Engineer: The target is a DUF6794 domain-containing protein from Paenibacillus: MVNRKRFSSVEEAADHIIANDIDQSTRDHVLQLDRGELISLHFTLGMYVRNNYEVTITDDDPMFPTHPDDVSFKVLEEIHRKLKSDLYV

The starting binder is a nanobody, numbered sequentially along its chain: EVQLLESGGGEVQPGGSLRLSCAASGFTFSDDPMSWYRQAPGKQREWVSVILTDGEIYYAESVKGRFTISRDNAKNTLYLQMSSLRAEDTAVYYCAKWDTGGRRVSLYWGQGTLVTVKP

Where do they meet?

Analyst: Nothing here is measured in a lab; the structures and the verdict on each replacement are computed predictions. The site is mostly helical. The binder's CDR3 lies against target T26, H29, L41, T44, L45 and Y48, with backbone hydrogen bonds to target D21 and D23. CDR2 covers target F43, while the framework meets target S25, H29 and S40.

Engineer: The starting design is our incumbent. In CDR3, W98 rests against target T26, H29, L41 and T44. Is W98M likely to harm binding?

Analyst: Yes, it is predicted to be very harmful. The variant has no reliable placement on the target. A thin, flexible methionine probably cannot fill the space of the broad indole ring.

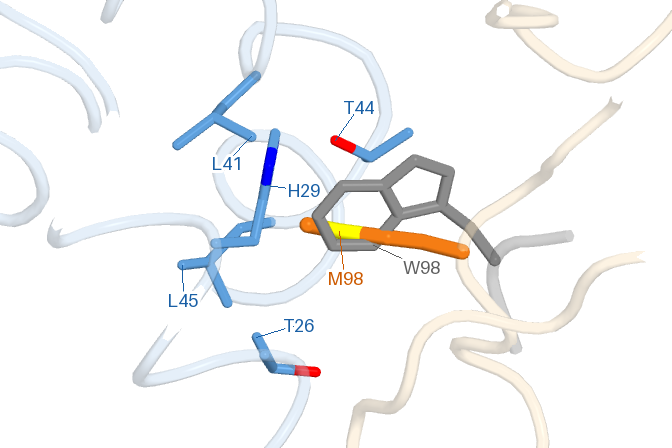
W98M, with the old side chain gray, the new one orange, and target T26, H29, L41, T44 and L45 blue. Throughout, dashed lines are the polar contacts of just the one model drawn; the text follows the consensus of the predictions, so the two can differ.

Engineer: V105 in CDR3 touches target L45 and Y48, and its backbone bonds to D21, D23 and T26. Would the V105S variant bind better or worse than the incumbent?

Analyst: Far worse, by prediction, and its position on the target is uncertain. Serine can make the same backbone bonds, so the likely loss is valine's nonpolar packing.

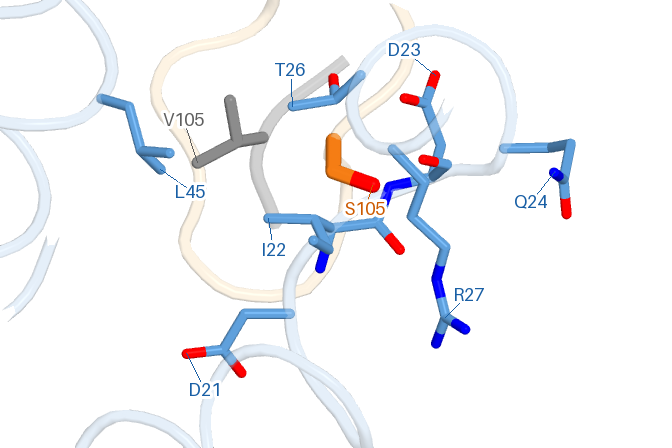
V105S laid onto the incumbent's pose, near target D21, I22, D23, T26 and L45.

Engineer: T100, also in CDR3, lies against target T44 and Y48. Weaker or stronger with T100S?

Analyst: Much weaker in the prediction, with no dependable bound arrangement. Serine keeps the hydroxyl but lacks the methyl group, which suggests that threonine's nonpolar branch is the useful part.

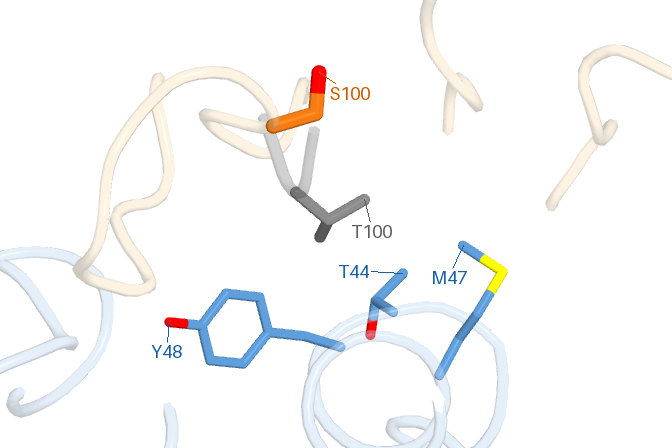
T100S laid onto the incumbent's pose, beside target T44, M47 and Y48.

Engineer: Back to binder V105, against target L45 and Y48. Is this a worse binder after V105W?

Analyst: Yes, it is expected to bind far worse. The complex is too uncertain to read, but tryptophan may be too bulky to let the backbone reach target D21 and D23.

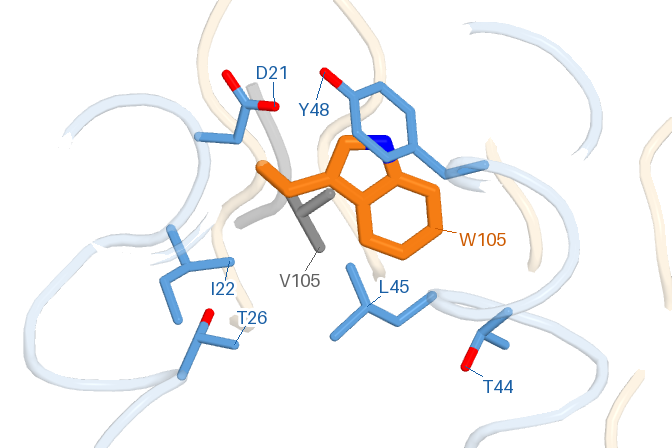
V105W among target D21, I22, T26, T44, L45 and Y48.

Engineer: L52 in CDR2 leans on target F43. True or false: L52Y changes binding very little.

Analyst: False; predicted binding deteriorates. No trustworthy contacts emerge, though the larger, more polar ring plausibly fits beside F43 less well than leucine.

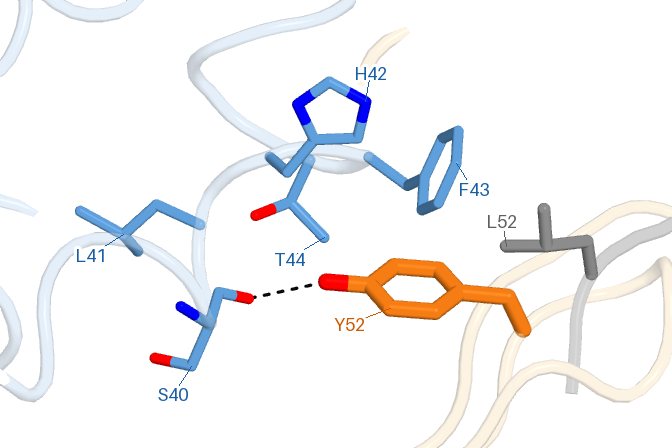
L52Y near target S40, H42, F43 and T44.

Engineer: S106 in CDR3 only grazes target D23 and T26. Is S106R likely to be harmful?

Analyst: Yes, harm is predicted. Arginine might seem a natural partner for D23, but the variant has no settled pose to support a salt bridge. There may be too little room for a long side chain.

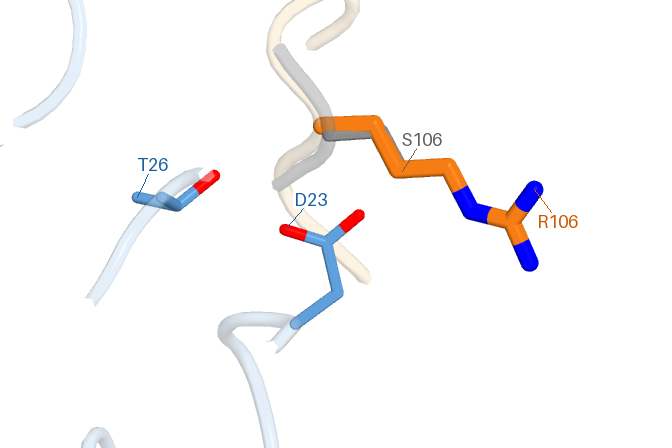
S106R beside target D23 and T26.

Engineer: V105L keeps a hydrocarbon where the binder meets target L45 and Y48. Would it bind better or worse than the incumbent?

Analyst: Far worse, as modelled, and its docking is unresolved. With serine, tryptophan and leucine all falling short, the position seems to need valine's compact, nonpolar shape.

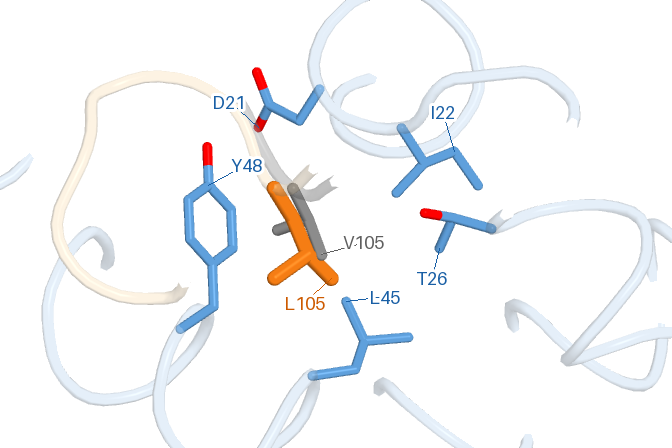
V105L among target D21, I22, T26, L45 and Y48.

Engineer: T100I replaces the binder threonine touching target T44 and Y48. Weaker or stronger?

Analyst: Stronger, by prediction, and this variant becomes the incumbent. I100 keeps both contacts and adds target M47, while binder V105 gains contact with target I22. Isoleucine branches at the beta carbon as threonine does, so it probably preserves the fit while offering more hydrocarbon to a largely nonpolar patch.

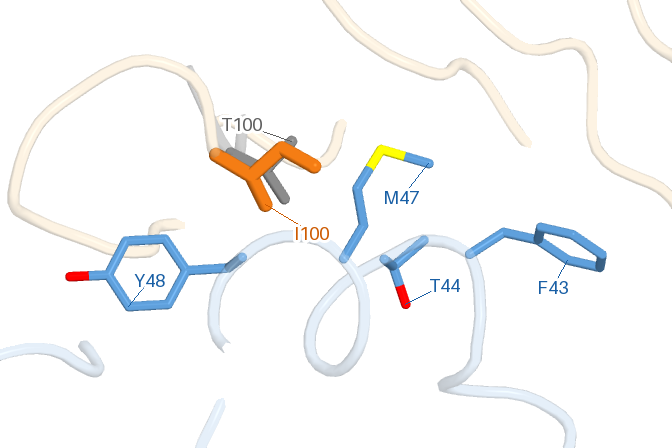
T100I beside target F43, T44, M47 and Y48.

Engineer: With I100 in place, W98S removes the binder ring that spans target T26, H29, L41 and T44. Is the result a worse binder?

Analyst: Yes, a far worse one is predicted, with no credible binding geometry. Serine presumably leaves a cavity in the middle of the interface.

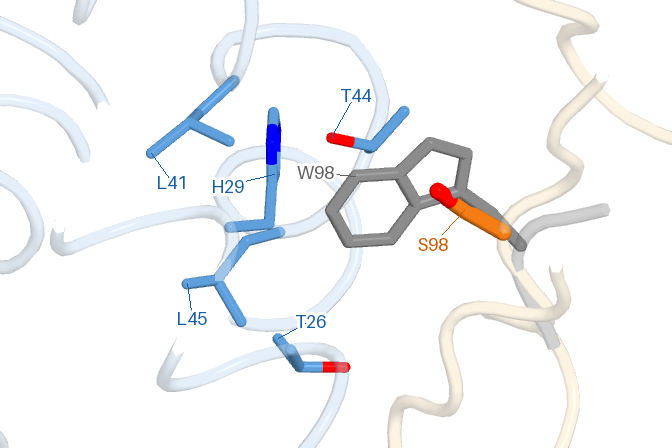
W98S among target T26, H29, L41, T44 and L45.

Engineer: W98F offers those same target residues a different aromatic ring. True or false: binding changes very little.

Analyst: False; computed binding deteriorates sharply. F98 still reaches target H29, L41 and T44 but misses T26. Binder V105 also loses target I22, and binder L107 loses its backbone bond to target D23. The full indole appears to help seat the surrounding loop.

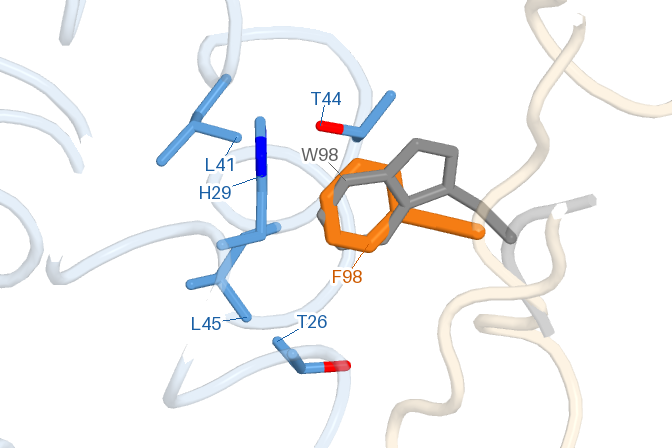
W98F among target T26, H29, L41, T44 and L45.

Engineer: R103 in CDR3 makes a backbone hydrogen bond to target Y48. Is R103F likely to be harmful?

Analyst: No, it is predicted to be neutral, so the incumbent stays. F103 retains the bond and adds contact with target N52 without evident benefit. The backbone probably does the work here.

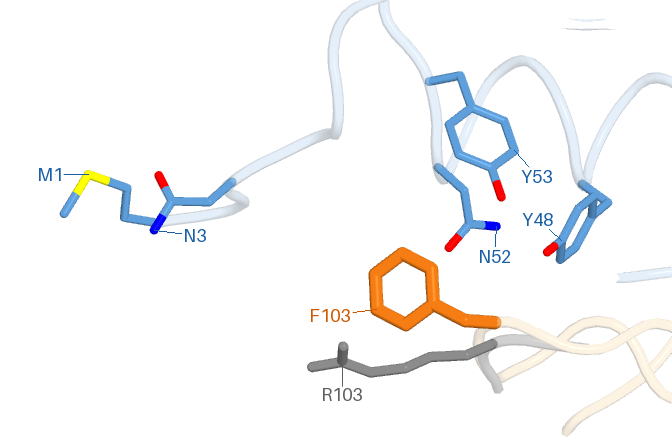
R103F near target M1, N3, Y48, N52 and Y53.

Engineer: S106A changes the binder serine that brushes target D23 and T26. Would it bind better or worse?

Analyst: Neither; predicted binding is about the same, and S106 stays. Alanine skims the same residues. Taken with the arginine variant, this suggests that small size matters more than the hydroxyl.

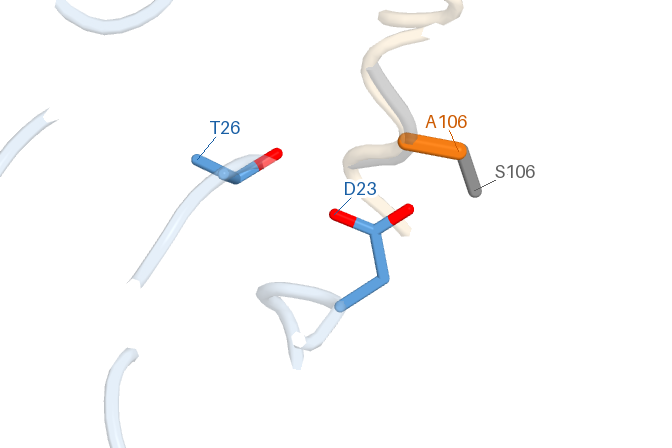
S106A beside target D23 and T26.

Engineer: Y58 in CDR2 sits against target F43. Weaker or stronger with Y58H?

Analyst: Stronger, as modelled, so H58 joins I100 in the incumbent. Histidine touches the same F43, and the contacts do not explain the gain. The smaller ring may simply fit more comfortably.

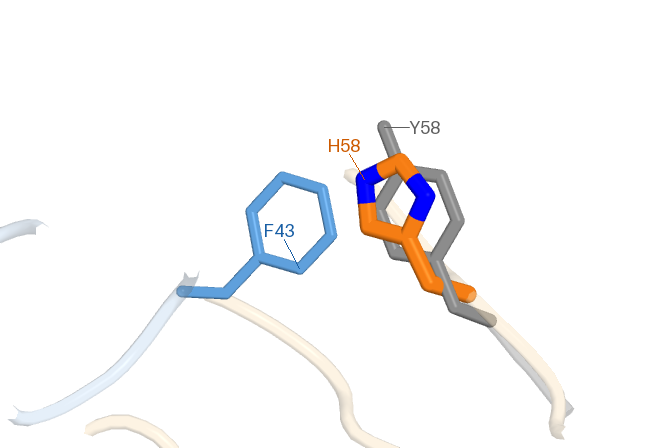
Y58H beside target F43.

Engineer: L107 in CDR3 nestles against target S25, T26 and H29, with backbone bonds to D23 and S25. Is the binder worse after L107F?

Analyst: Yes, it is predicted to bind far worse. F107 keeps only the S25 bond and the H29 contact. Elsewhere, binder I100 loses target T44, binder R103 its bond to target Y48, and binder V105 its packing against target T26. Binder Y37 gains a bond to target H29, and binder W98 bonds to target T44 and touches L45, but these do not compensate. The rigid ring probably shifts the whole loop.

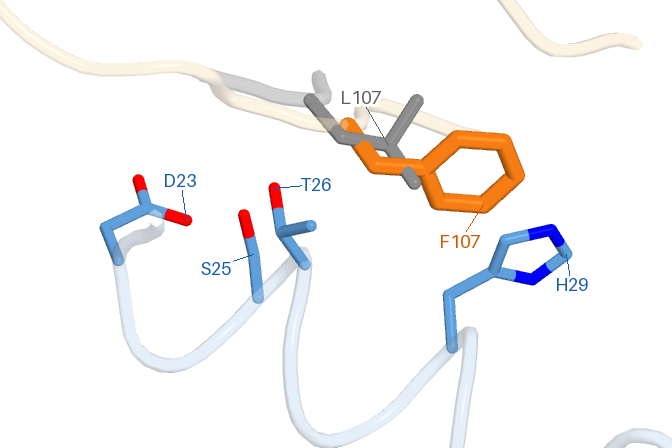
L107F near target D23, S25, T26 and H29.

Engineer: L52K puts a charge where the binder's leucine meets target F43. True or false: binding changes very little.

Analyst: False; modelled binding deteriorates. K52 loses F43 and only brushes target M47. As tyrosine also fares worse, a medium-sized, nonpolar side chain seems to suit this spot.

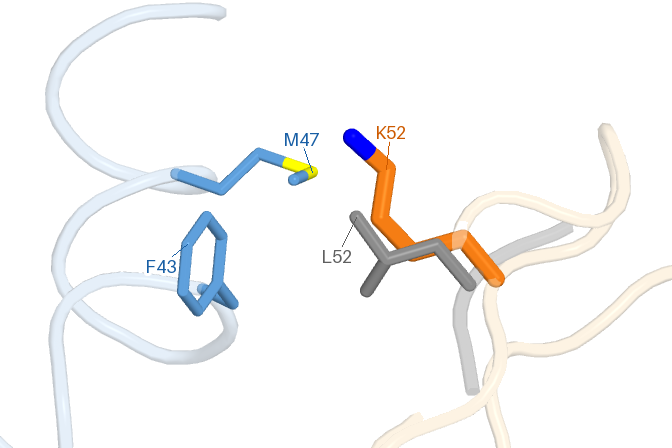
L52K near target F43 and M47.

Engineer: Binder I100 covers target T44, M47 and Y48. Is its isomer, in I100L, likely to be harmful?

Analyst: Yes, severely so in the prediction. L100 holds only T44. Binder R104 picks up target D21, and binder V105 trades packing against target T26 for a backbone bond. Since size is unchanged, moving the branch away from the backbone probably spoils the fit.

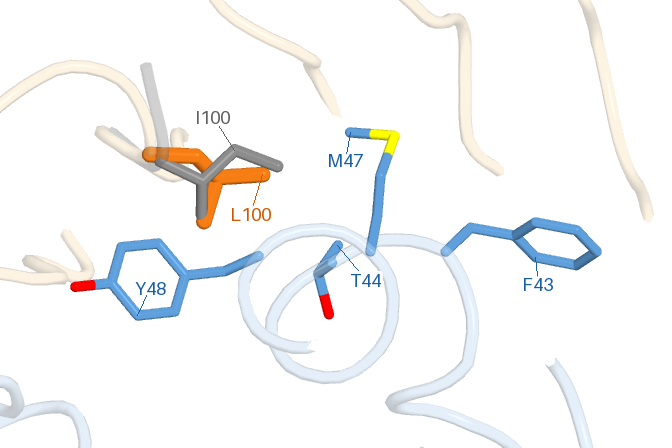
I100L beside target F43, T44, M47 and Y48.

Engineer: I100N presents an amide to that same T44, M47 and Y48 patch. Better or worse than the incumbent?

Analyst: Far worse is the prediction, and no convincing complex forms. Asparagine is polar and lacks the beta branch, so it likely misses on both chemistry and shape.

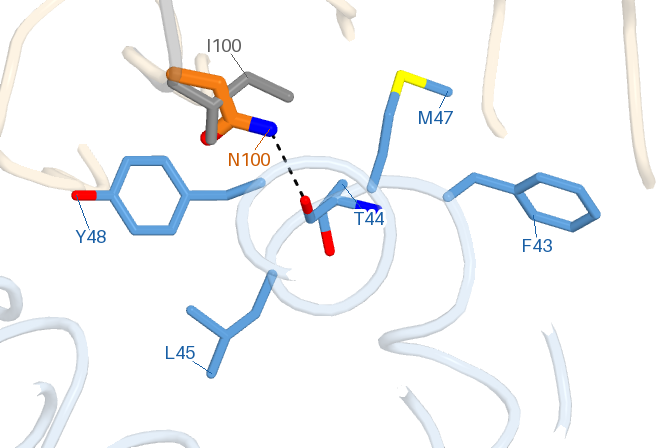
I100N among target F43, T44, L45, M47 and Y48.

Engineer: R103S shortens the binder residue whose backbone bonds to target Y48. Weaker or stronger?

Analyst: Neither, as computed, and the incumbent keeps R103. The bond persists with serine. Three very different residues perform alike, which supports a minor role for this side chain.

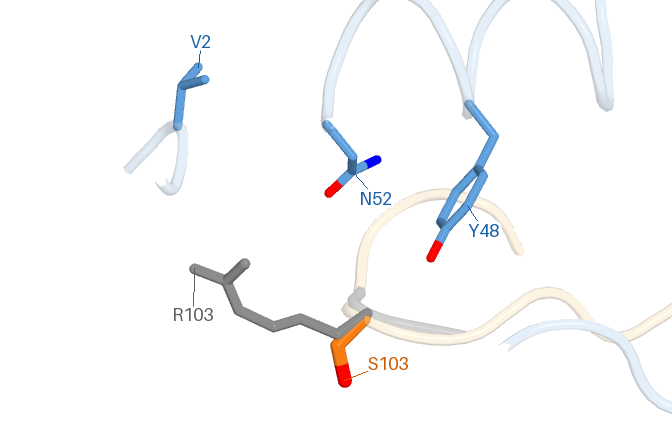
R103S near target V2, Y48 and N52.

Engineer: Binder F29, in CDR1, has no consistent contact with the target. Is this a worse binder after F29I?

Analyst: No, it is predicted to bind better, and it becomes the incumbent. I29 makes no steady contact either, but the binder's framework Q44 now touches target Q32. Altered packing within the nanobody might adjust how it sits, though the contacts do not establish a cause.

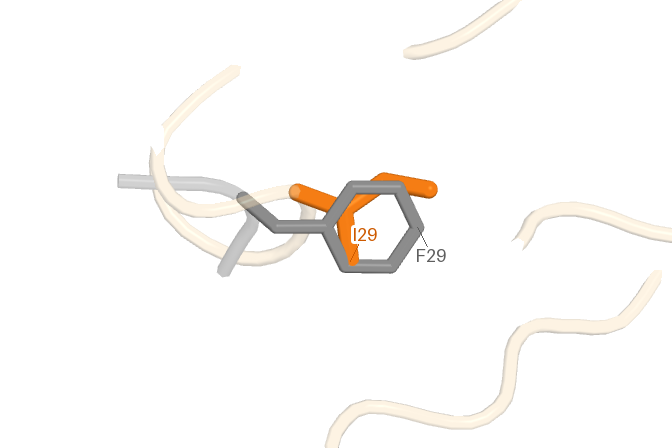
F29I, with no target residue close enough to be drawn.

Engineer: Which variant is best overall?

Analyst: The one carrying T100I, Y58H and F29I: EVQLLESGGGEVQPGGSLRLSCAASGFTISDDPMSWYRQAPGKQREWVSVILTDGEIHYAESVKGRFTISRDNAKNTLYLQMSSLRAEDTAVYYCAKWDIGGRRVSLYWGQGTLVTVKP

It is predicted to bind far better than the start, and its interface is modelled with confidence. Around the CDR3 core, binder V50, L52 and H58 gather on target F43, with L52 also reaching target M47. Framework Q44 and R45 hydrogen-bond to target Q32.

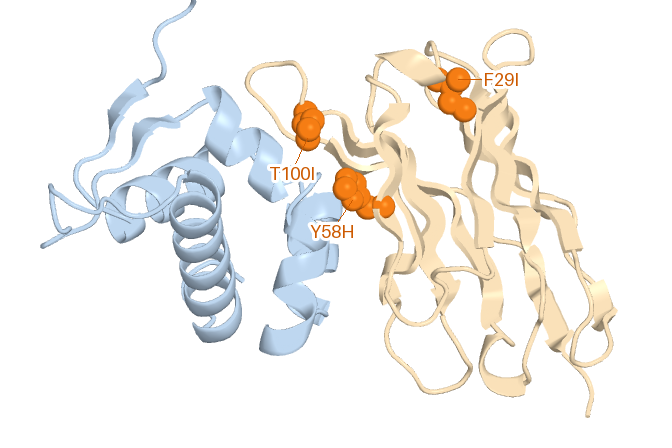
The final complex, with the target pale blue, the binder pale orange, and the side chains of F29I, Y58H and T100I as orange spheres.

Engineer: What does this target want from a binder?

Analyst: The predictions favor a closely fitted, nonpolar CDR3. That means tryptophan at 98 across target T26, H29, L41 and T44, and beta-branched isoleucine at 100 against target T44, M47 and Y48. It also means compact valine at 105, where the backbone pairs with target D21 and D23, and leucine at 107 beside target S25, T26 and H29.

Around target F43 they favor leucine at binder position 52 and histidine over tyrosine at 58; away from the interface, isoleucine over phenylalanine at 29. Binder position 103 tolerates varied side chains, while 106 appears best kept small.

They argue against shrinking W98, placing serine or asparagine at 100, enlarging V105 or L107, making 105 polar, or putting tyrosine or lysine at 52. Hydrophobicity alone seems insufficient, since even leucine at 100 or 105 carries a large predicted cost.